# A nanobody against a Streptomyces recombinase family protein

The target is a recombinase family protein from an unclassified Streptomyces, possibly a single domain of it.

Target sequence: MKTEELTPSGDAPRAFIYDRHATATTAILDIRLDRCRAYALSQGWDIAGVWLDLGDHALGHHRPQFHALCMAMQETHGPAICLIGDWDRLTRDRAHGAEMRDKVRLAGGHCETAEGETNRSKERASSFGSLNPAL

Starting nanobody, numbered sequentially rather than by an antibody scheme: QVQLQESGGGLVQAGGSLRLSCAASGSISRFNMMGWYRQAPGKQREFVAISNPYSTSYAGSVKGRFTISRDNAKNTVYLQMNSLEPEDTAVYYCNVIQGATQYWGQGTQVTVSA

In silico complex, binder last:
């Protein structure tokens, strides 16, 4: 079958999947991760890995696995995406969310949800256009 | 493919200690996430201790008593369990994530008697 070269392109975006989960039981987390994996596959993205802040690290602002994701992203060449199930997977705090999205941008990527929402340069232009992006 | 083999479980009296080992068939330096989970009879599986490149996380019920560590030269992850309590009785599983894929060991039984 492989008559044309279906090369895993170095230009294909790489997804860095992030989630947080405060309780010890993980069934719902598995479901959310499967949604992110399916979304990345549907987009043709390579998955660089999965980073999870569990327990107390899922609450408040100290997110060591989110930091590790950003460090891994900095070492990646090409387009990079911090992929989350929805914006609440970063945080429910609006100011903290803006900080986290800025950290991803500084690491060389942008955030996108498994529903297709993004914070790329279009999002910056939207702030002048008074759009109310979905949560 | 990553294969994981746990060992070190057993029967111990409350207040005792055990050290679990998880030998991996590949280099553990490439794992995004490695750690230990446990499942007691009739309960959902829960995380115990997670080691990642920049941090370590513990479930609240084991914090201060359990320590996760790794030996990259031996491709082995350890869980040192001190001050064991009967509520720690469970099958303990090693888990790793490499890229997008999760791998699980077969589990090792830990039983803590009162």
């Amino acid at each position: 079958m492989k008559t044309e070269e279906l090369t895993p392109s170095g230009d294909a975006p790489r997804a860095f999947i992030y989630d947080r989960h405060a309780t010890a039981t993980t069934a719902i987390l598995d479901i959310r991760l499967d949604r992110c994996r399916a979304y990345a596959l549907s987009q043709g993205w390579d998955i660089a890995g999965v980073w999870l802040d569990l327990g107390d690290h899922a609450l408040g602002h100290h997110r060591p696995q989110f930091h590790a994701l950003c460090m891994a992203m900095q070492e990646t060449h090409g387009p990079a995406i911090c992929l989350i199930g929805d914006w609440d997977r970063l945080t429910r705090d609006r100011a903290h969310g803006a900080e986290m999205r800025d950290k991803v941008r500084l690491a060389g990527g942008h955030c996108e949800t498994a529903e297709g929402e993004t914070n790329r340069s279009k999002e910056r232009a939207s702030s002048f256009g008074s759009l109310n992006p979905a949560l | 493919q990553v294969q994981l083999q746990e060992s070190g479980g057993g029967l111990v009296q409350a207040g005792g200690s055990l050290r679990l080992s998880c030998a991996a068939s590949g280099s553990i330096s490439r794992f995004n996430m490695m750690g230990w989970y446990r499942q007691a009879p009739g309960k959902q599986r829960e995380f115990v201790a997670i080691s990642n490149p920049y941090s370590t996380s513990y479930a609240g019920s084991v914090k201060g008593r359990f320590t996760i560590s790794r030996d990259n030269a031996k491709n082995t992850v350890y869980l040192q369990m001190n001050s064991l309590e009967p509520e720690d009785t469970a099958v303990y599983y090693c888990n790793v994530i490499q890229g997008a894929t999760q791998y699980w060991g077969q589990g090792t039984q830990v039983t803590v008697s009162a």

All structures and changes in binding described here are computed predictions, and none has been confirmed by measurement.

## Step 1: Tyr54 to Gly

Changing the binder's Tyr54 to Gly is predicted to impair binding severely. In the starting design, this CDR2 tyrosine rests against Ala68 and Met71 on a target helix, a nonpolar surface that suits an aromatic ring. With glycine, no reliable complex emerges, probably because that cover is lost and the loop is more flexible. The starting design remains the current lead.

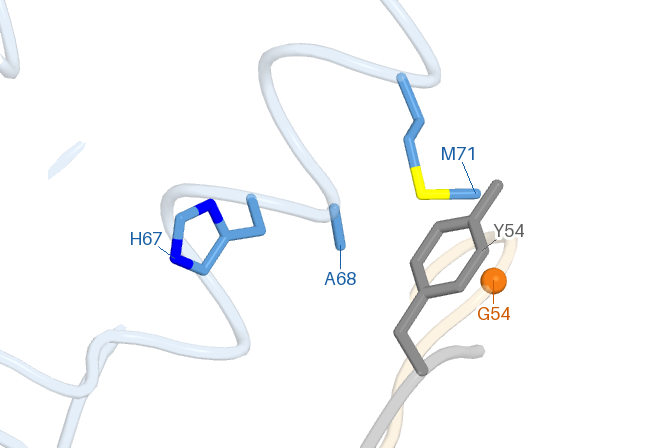
Tyr54 to Gly near the target's His67, Ala68 and Met71, with the old side chain gray, the new residue orange and target residues blue. Dashes in these pictures mark polar contacts in a single prediction; the text goes by what most predictions agree on, which may be fewer bonds.

## Step 2: Asn52 to Leu

The calculation strongly disfavors replacing the binder's Asn52, also in CDR2, with Leu. The asparagine hydrogen-bonds to the target's helical Gln65. Leucine is similar in size but has no polar group to offer a glutamine, and the variant cannot be placed on the target with confidence. Asn52 stays.

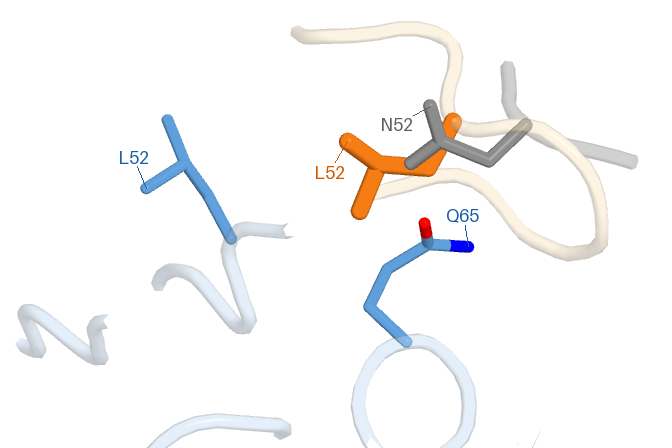
Asn52 to Leu, shown with the target's Leu52 and Gln65.

## Step 3: Thr101 to Asp

With Asp in place of Thr101 in CDR3, the binder is superior by the score. Neither residue keeps a steady contact with the target, so the contacts do not explain the gain. An effect on loop shape or overall charge is possible. Asp101 joins the current lead.

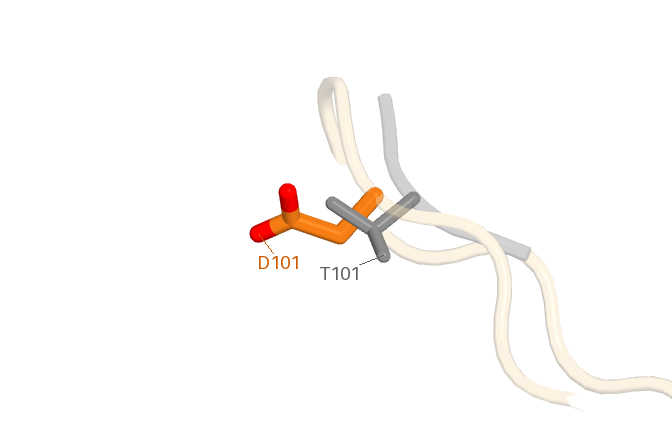
Thr101 to Asp, with no target residue near enough to draw.

## Step 4: Tyr54 to Leu

Substituting Leu for the binder's Tyr54 is predicted to impair binding, though less than glycine did. Leucine still lies against the target's Ala68 and Met71, so a nonpolar side chain can preserve the contact. The broader tyrosine ring presumably covers this helix face better, and it is retained.

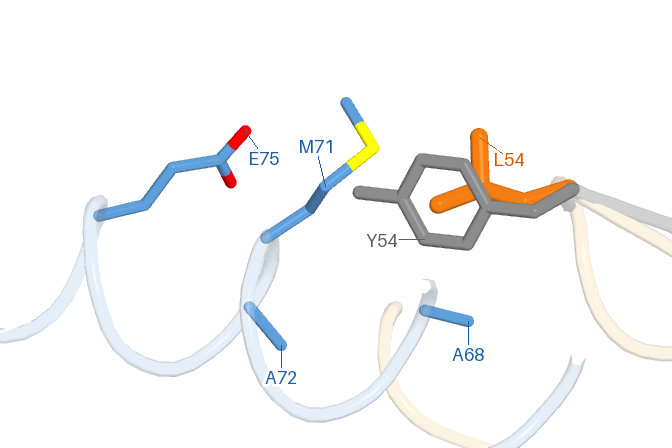
Tyr54 to Leu beside the target's Ala68, Met71, Ala72 and Glu75.

## Step 5: Ser57 to Asp

Changing Ser57 to Asp in the binder's CDR2 is favored by the calculation. Serine hydrogen-bonds to the target's His57. Aspartate keeps that bond and also presses against the target's His57 and Leu54. A carboxylate is a good acceptor for a histidine, and the closer fit plausibly outweighs a loss nearby, where the binder's Asn52 still touches the target's Gln65 but no longer hydrogen-bonds to it. The current lead now carries Asp57 and Asp101.

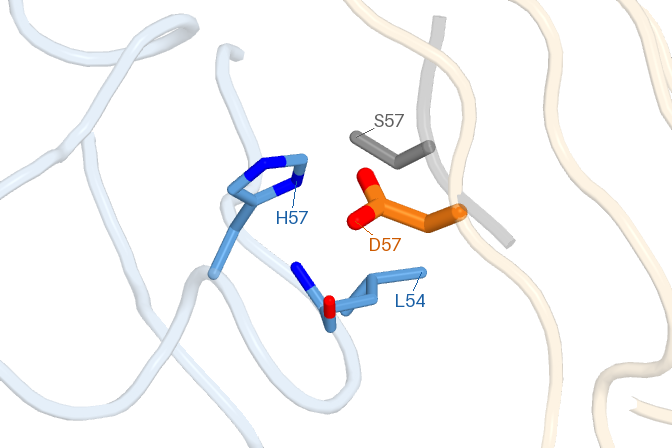
Ser57 to Asp, with the target's Leu54 and His57.

## Step 6: Asp57 to Ile

Putting Ile in place of the binder's Asp57 gives a design that is far inferior by the score. Isoleucine touches more of the target, reaching Pro64 and Gln65 as well as Leu54 and His57, but cannot hydrogen-bond to the histidine.

The rest of the interface shifts too. The binder's Phe31 meets the target's Trp51 and Ala72, and its Asn52 trades packing against Gln65 for a hydrogen bond. In the framework, Phe47 stops packing against the target's Ala24, and Lys63 loses its salt bridge to the target's Asp56. The added nonpolar contact apparently cannot repay these losses, so Asp57 stays.

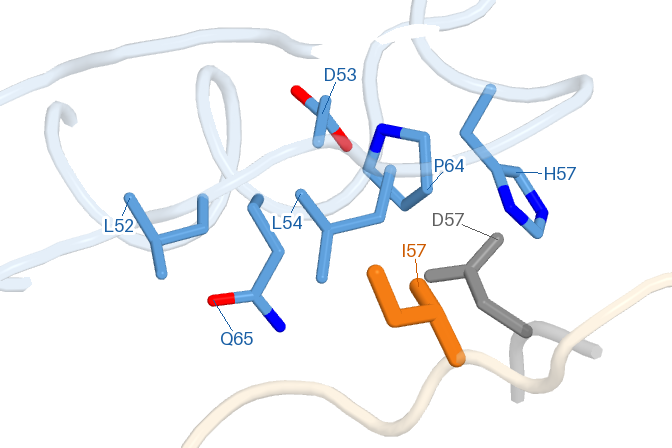
Asp57 to Ile among the target's Leu52, Asp53, Leu54, His57, Pro64 and Gln65.

## Step 7: Tyr54 to Asp

A large loss of binding is predicted when the binder's Tyr54 becomes Asp. The aspartate forms a hydrogen bond with the target's Gln65 but gives up the contact with Ala68 and Met71. Together with the glycine and leucine results, this suggests that the position's main job is to cover nonpolar surface, for which a short, charged side chain is poorly suited. The current lead keeps its tyrosine.

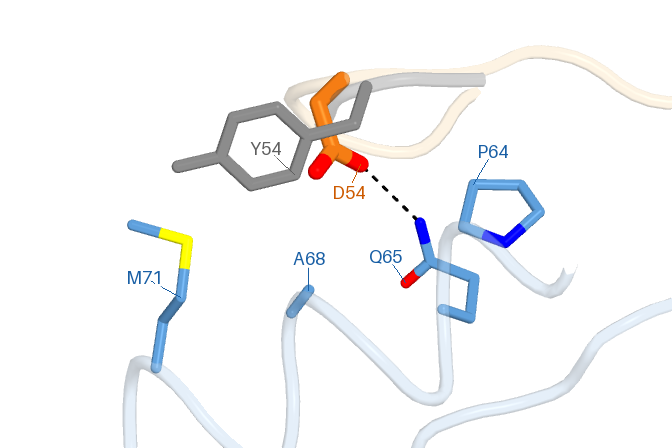
Tyr54 to Asp, shown with the target's Pro64, Gln65, Ala68 and Met71.

## Step 8: Thr56 to Ser

Trimming the binder's Thr56 to Ser, in CDR2, is strongly disfavored by the calculation. Both residues only graze the target's His57, and the changes appear elsewhere. The binder's Asp57 stops packing against the target's Leu54, while its Asn52 regains the hydrogen bond to Gln65 and its Gly99 forms a backbone-to-backbone bond with the target's Val50. Threonine's branched side chain may help hold the loop in a shape that seats Asp57, although the contacts hardly account for so large a drop. Thr56 is kept.

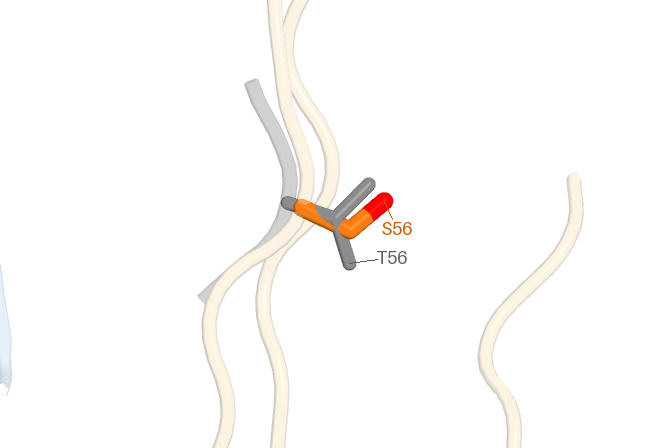
Thr56 to Ser, with no target residue close enough to be shown.

## Step 9: Ser55 to Gly

The binder becomes far inferior by the score when Ser55 in CDR2 is changed to Gly. Serine sits against the target's Pro64 and hydrogen-bonds to Gln65, its small hydroxyl suiting a close approach to the helix. Glycine has no side chain for either role and may loosen the loop. No dependable binding arrangement is found, and the current lead is unchanged.

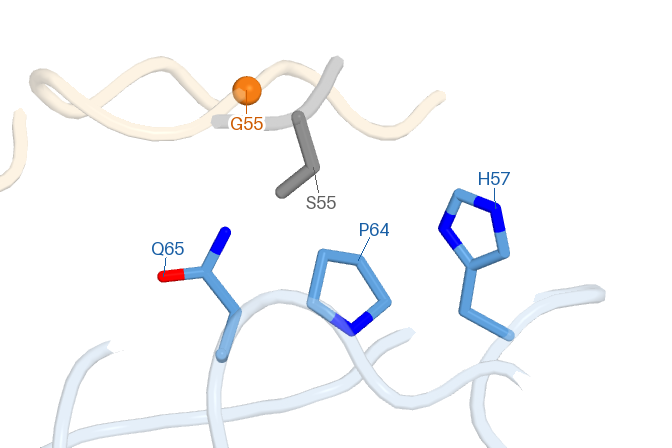
Ser55 to Gly near the target's His57, Pro64 and Gln65.

## Step 10: Asn52 to Asp

Exchanging the binder's Asn52 for Asp is predicted to impair binding greatly. In the current lead, the asparagine leans on the target's Gln65. Aspartate has almost the same shape, yet the model settles on no convincing complex. Since leucine also fared badly, size alone seems insufficient, and the neutral amide that both donates and accepts hydrogen bonds may be what counts. The substitution is dropped.

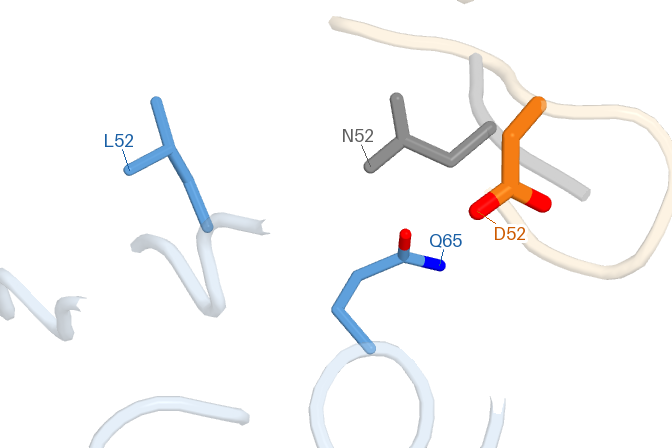
Asn52 to Asp, laid onto the earlier design's pose, with the target's Leu52 and Gln65.

## Step 11: Asp57 to Phe

The calculation heavily disfavors Phe in place of the binder's Asp57, and the variant's position on the target becomes uncertain. The ring cannot reproduce the hydrogen bond to the target's His57, and it may be too bulky for the space between that histidine and the target's Leu54. Aspartate remains in the current lead.

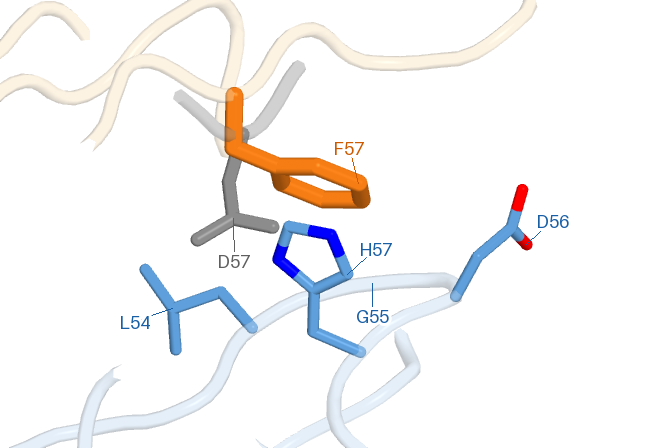
Asp57 to Phe beside the target's Leu54, Gly55, Asp56 and His57.

## Step 12: Asn52 to Val

Changing the binder's Asn52 to Val leaves the design far inferior by the score. Valine is nonpolar and branches close to the backbone, making it a poor stand-in for an amide lying against the target's Gln65. As with leucine, there is no trustworthy complex to inspect, and the change is set aside.

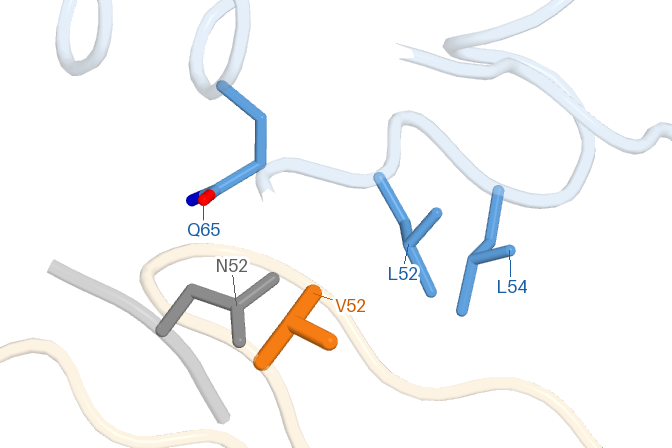
Asn52 to Val, shown with the target's Leu52, Leu54 and Gln65.

## Step 13: Asn52 to Ser

Serine in place of the binder's Asn52 is predicted to impair binding sharply. It is neutral and polar but shorter than asparagine, and may be unable to make the same contact with the target's Gln65. Again no reliable complex forms, which suggests that polarity alone is not enough. The current lead retains Asn52.

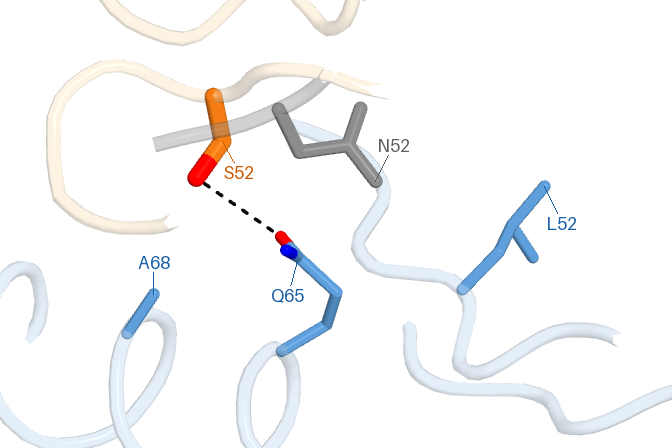
Asn52 to Ser near the target's Leu52, Gln65 and Ala68.

## Step 14: Asp57 to Gly

Reducing the binder's Asp57 to Gly is strongly disfavored by the calculation. Glycine only brushes the target's His57, losing the hydrogen bond there and the packing against the target's Leu54. The binder's Asn52 recovers its hydrogen bond to Gln65, as in steps 6 and 8, and once more this does not rescue the design. The aspartate's contacts appear to be worth more, and it is kept.

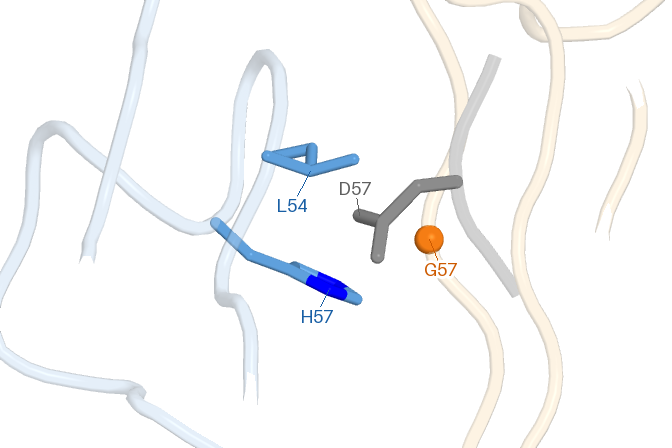
Asp57 to Gly, with the target's Leu54 and His57.

## Step 15: Ile97 to Trp

Enlarging Ile97 to Trp in the binder's CDR3 is predicted to improve binding. In the current lead, isoleucine makes only glancing contact with the target's strand residues Val50 and Leu52. Tryptophan settles against Val50 and reaches Leu33 on a target helix. Its large ring probably fills nonpolar space that isoleucine left open. Trp97 is carried forward with Asp57 and Asp101.

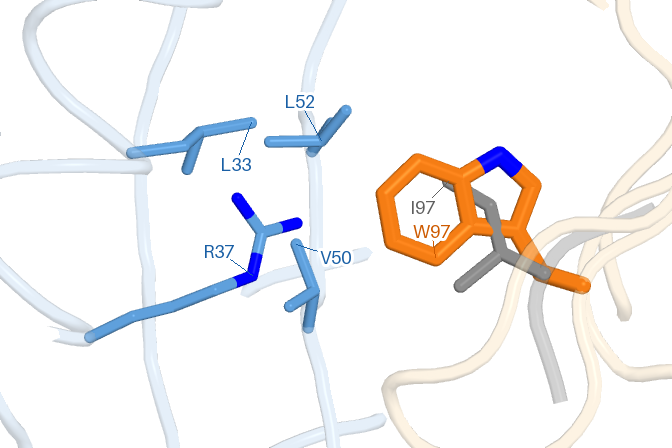
Ile97 to Trp among the target's Leu33, Arg37, Val50 and Leu52.

## Step 16: Asn52 to Thr

With Thr replacing the binder's Asn52, the design is far inferior by the score. Threonine both touches the target's Gln65 and hydrogen-bonds to it. However, the binder's Asp57 loses a hydrogen bond to the backbone of the target's Leu54, which it makes in the current lead. One reading, consistent with the other substitutions here, is that asparagine supports the arrangement of CDR2 as a whole. It stays in place.

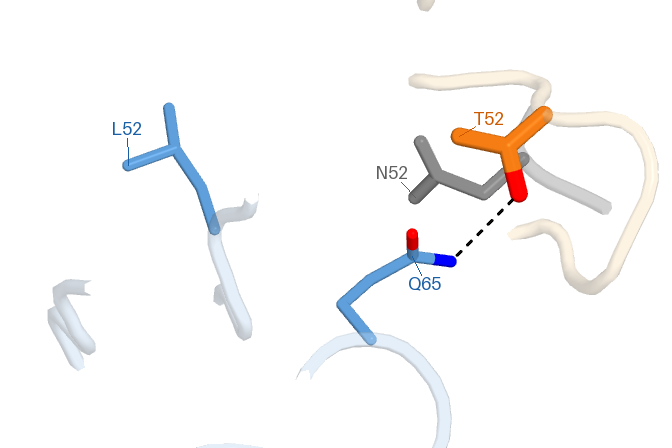
Asn52 to Thr, shown with the target's Leu52 and Gln65.

## Step 17: Asp57 to His

Changing the binder's Asp57 to His is predicted to impair binding badly. Aspartate packs against the target's Leu54 and His57, and hydrogen-bonds to the backbone of the first and to the second. Histidine can form hydrogen bonds too, but it is larger and lacks the negative charge, and the variant has no well-defined placement. The site seems to prefer a compact acceptor, so the current lead stands.

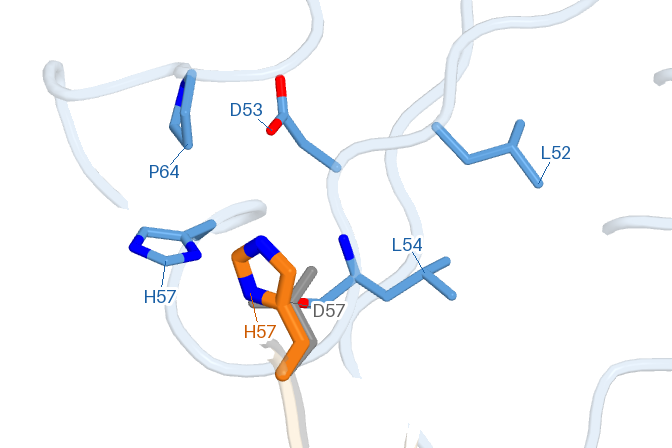
Asp57 to His, laid onto the earlier design's pose, with the target's Leu52, Asp53, Leu54, His57 and Pro64.

## Step 18: Met33 to Val

The calculation strongly disfavors Val in place of Met33 in the binder's CDR1. Methionine's long, flexible side chain lies across the target's Val50 and Leu52. Valine is also nonpolar but probably too short to reach them, and it yields no credible complex. Met33 is retained.

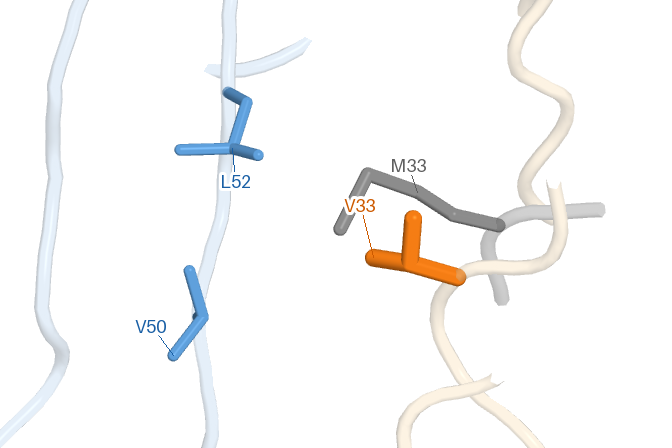
Met33 to Val beside the target's Val50 and Leu52.

## The final design and what the target wants

The best design combines Ser57 to Asp, Ile97 to Trp and Thr101 to Asp. It is far superior to the start by the score, and its interface is predicted with confidence.

Final sequence: QVQLQESGGGLVQAGGSLRLSCAASGSISRFNMMGWYRQAPGKQREFVAISNPYSTDYAGSVKGRFTISRDNAKNTVYLQMNSLEPEDTAVYYCNVWQGADQYWGQGTQVTVSA

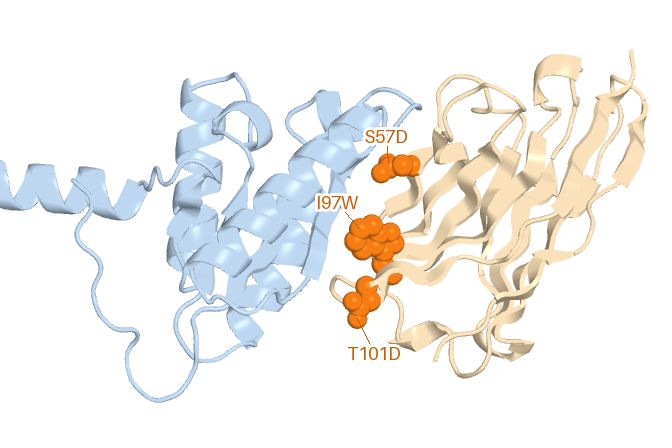
The whole final complex, with the target pale blue, the binder pale orange and the side chains that differ from the start as orange spheres.

The predictions favor long or large side chains over the target's nonpolar patches. The binder's Met33 covers the target's Val50 and Leu52, Trp97 spans Leu33 and Val50, and Tyr54 lies on Ala68 and Met71. Smaller residues are disfavored at all three positions.

Near the target's His57 and Gln65, the predictions favor compact polar residues in CDR2. The binder needs Asp57 for the target's His57 and Leu54, Ser55 for Pro64 and Gln65, and Asn52 against Gln65, where none of the tested replacements is tolerated. Thr56 and Asp101 are also preferred, although they make little or no direct contact.

Other contacts are never tested by substitution. The binder's Phe47 pairs its backbone with the target's Ala24 and packs against Ala24, Thr26 and Leu54, while its Glu46 touches Ala24 and Thr25. Binder residues Ile50 and Ala100 meet the target's Leu54 and Ile47, respectively, and Lys63 forms a salt bridge with the target's Asp56.

The predictions argue against glycine at binder positions 54, 55 and 57, aspartate at 52 or 54, and bulky or nonpolar residues at 57. They also argue against gaining a hydrogen bond to the target's Gln65 at the expense of the contacts made by the binder's Tyr54 or Asp57.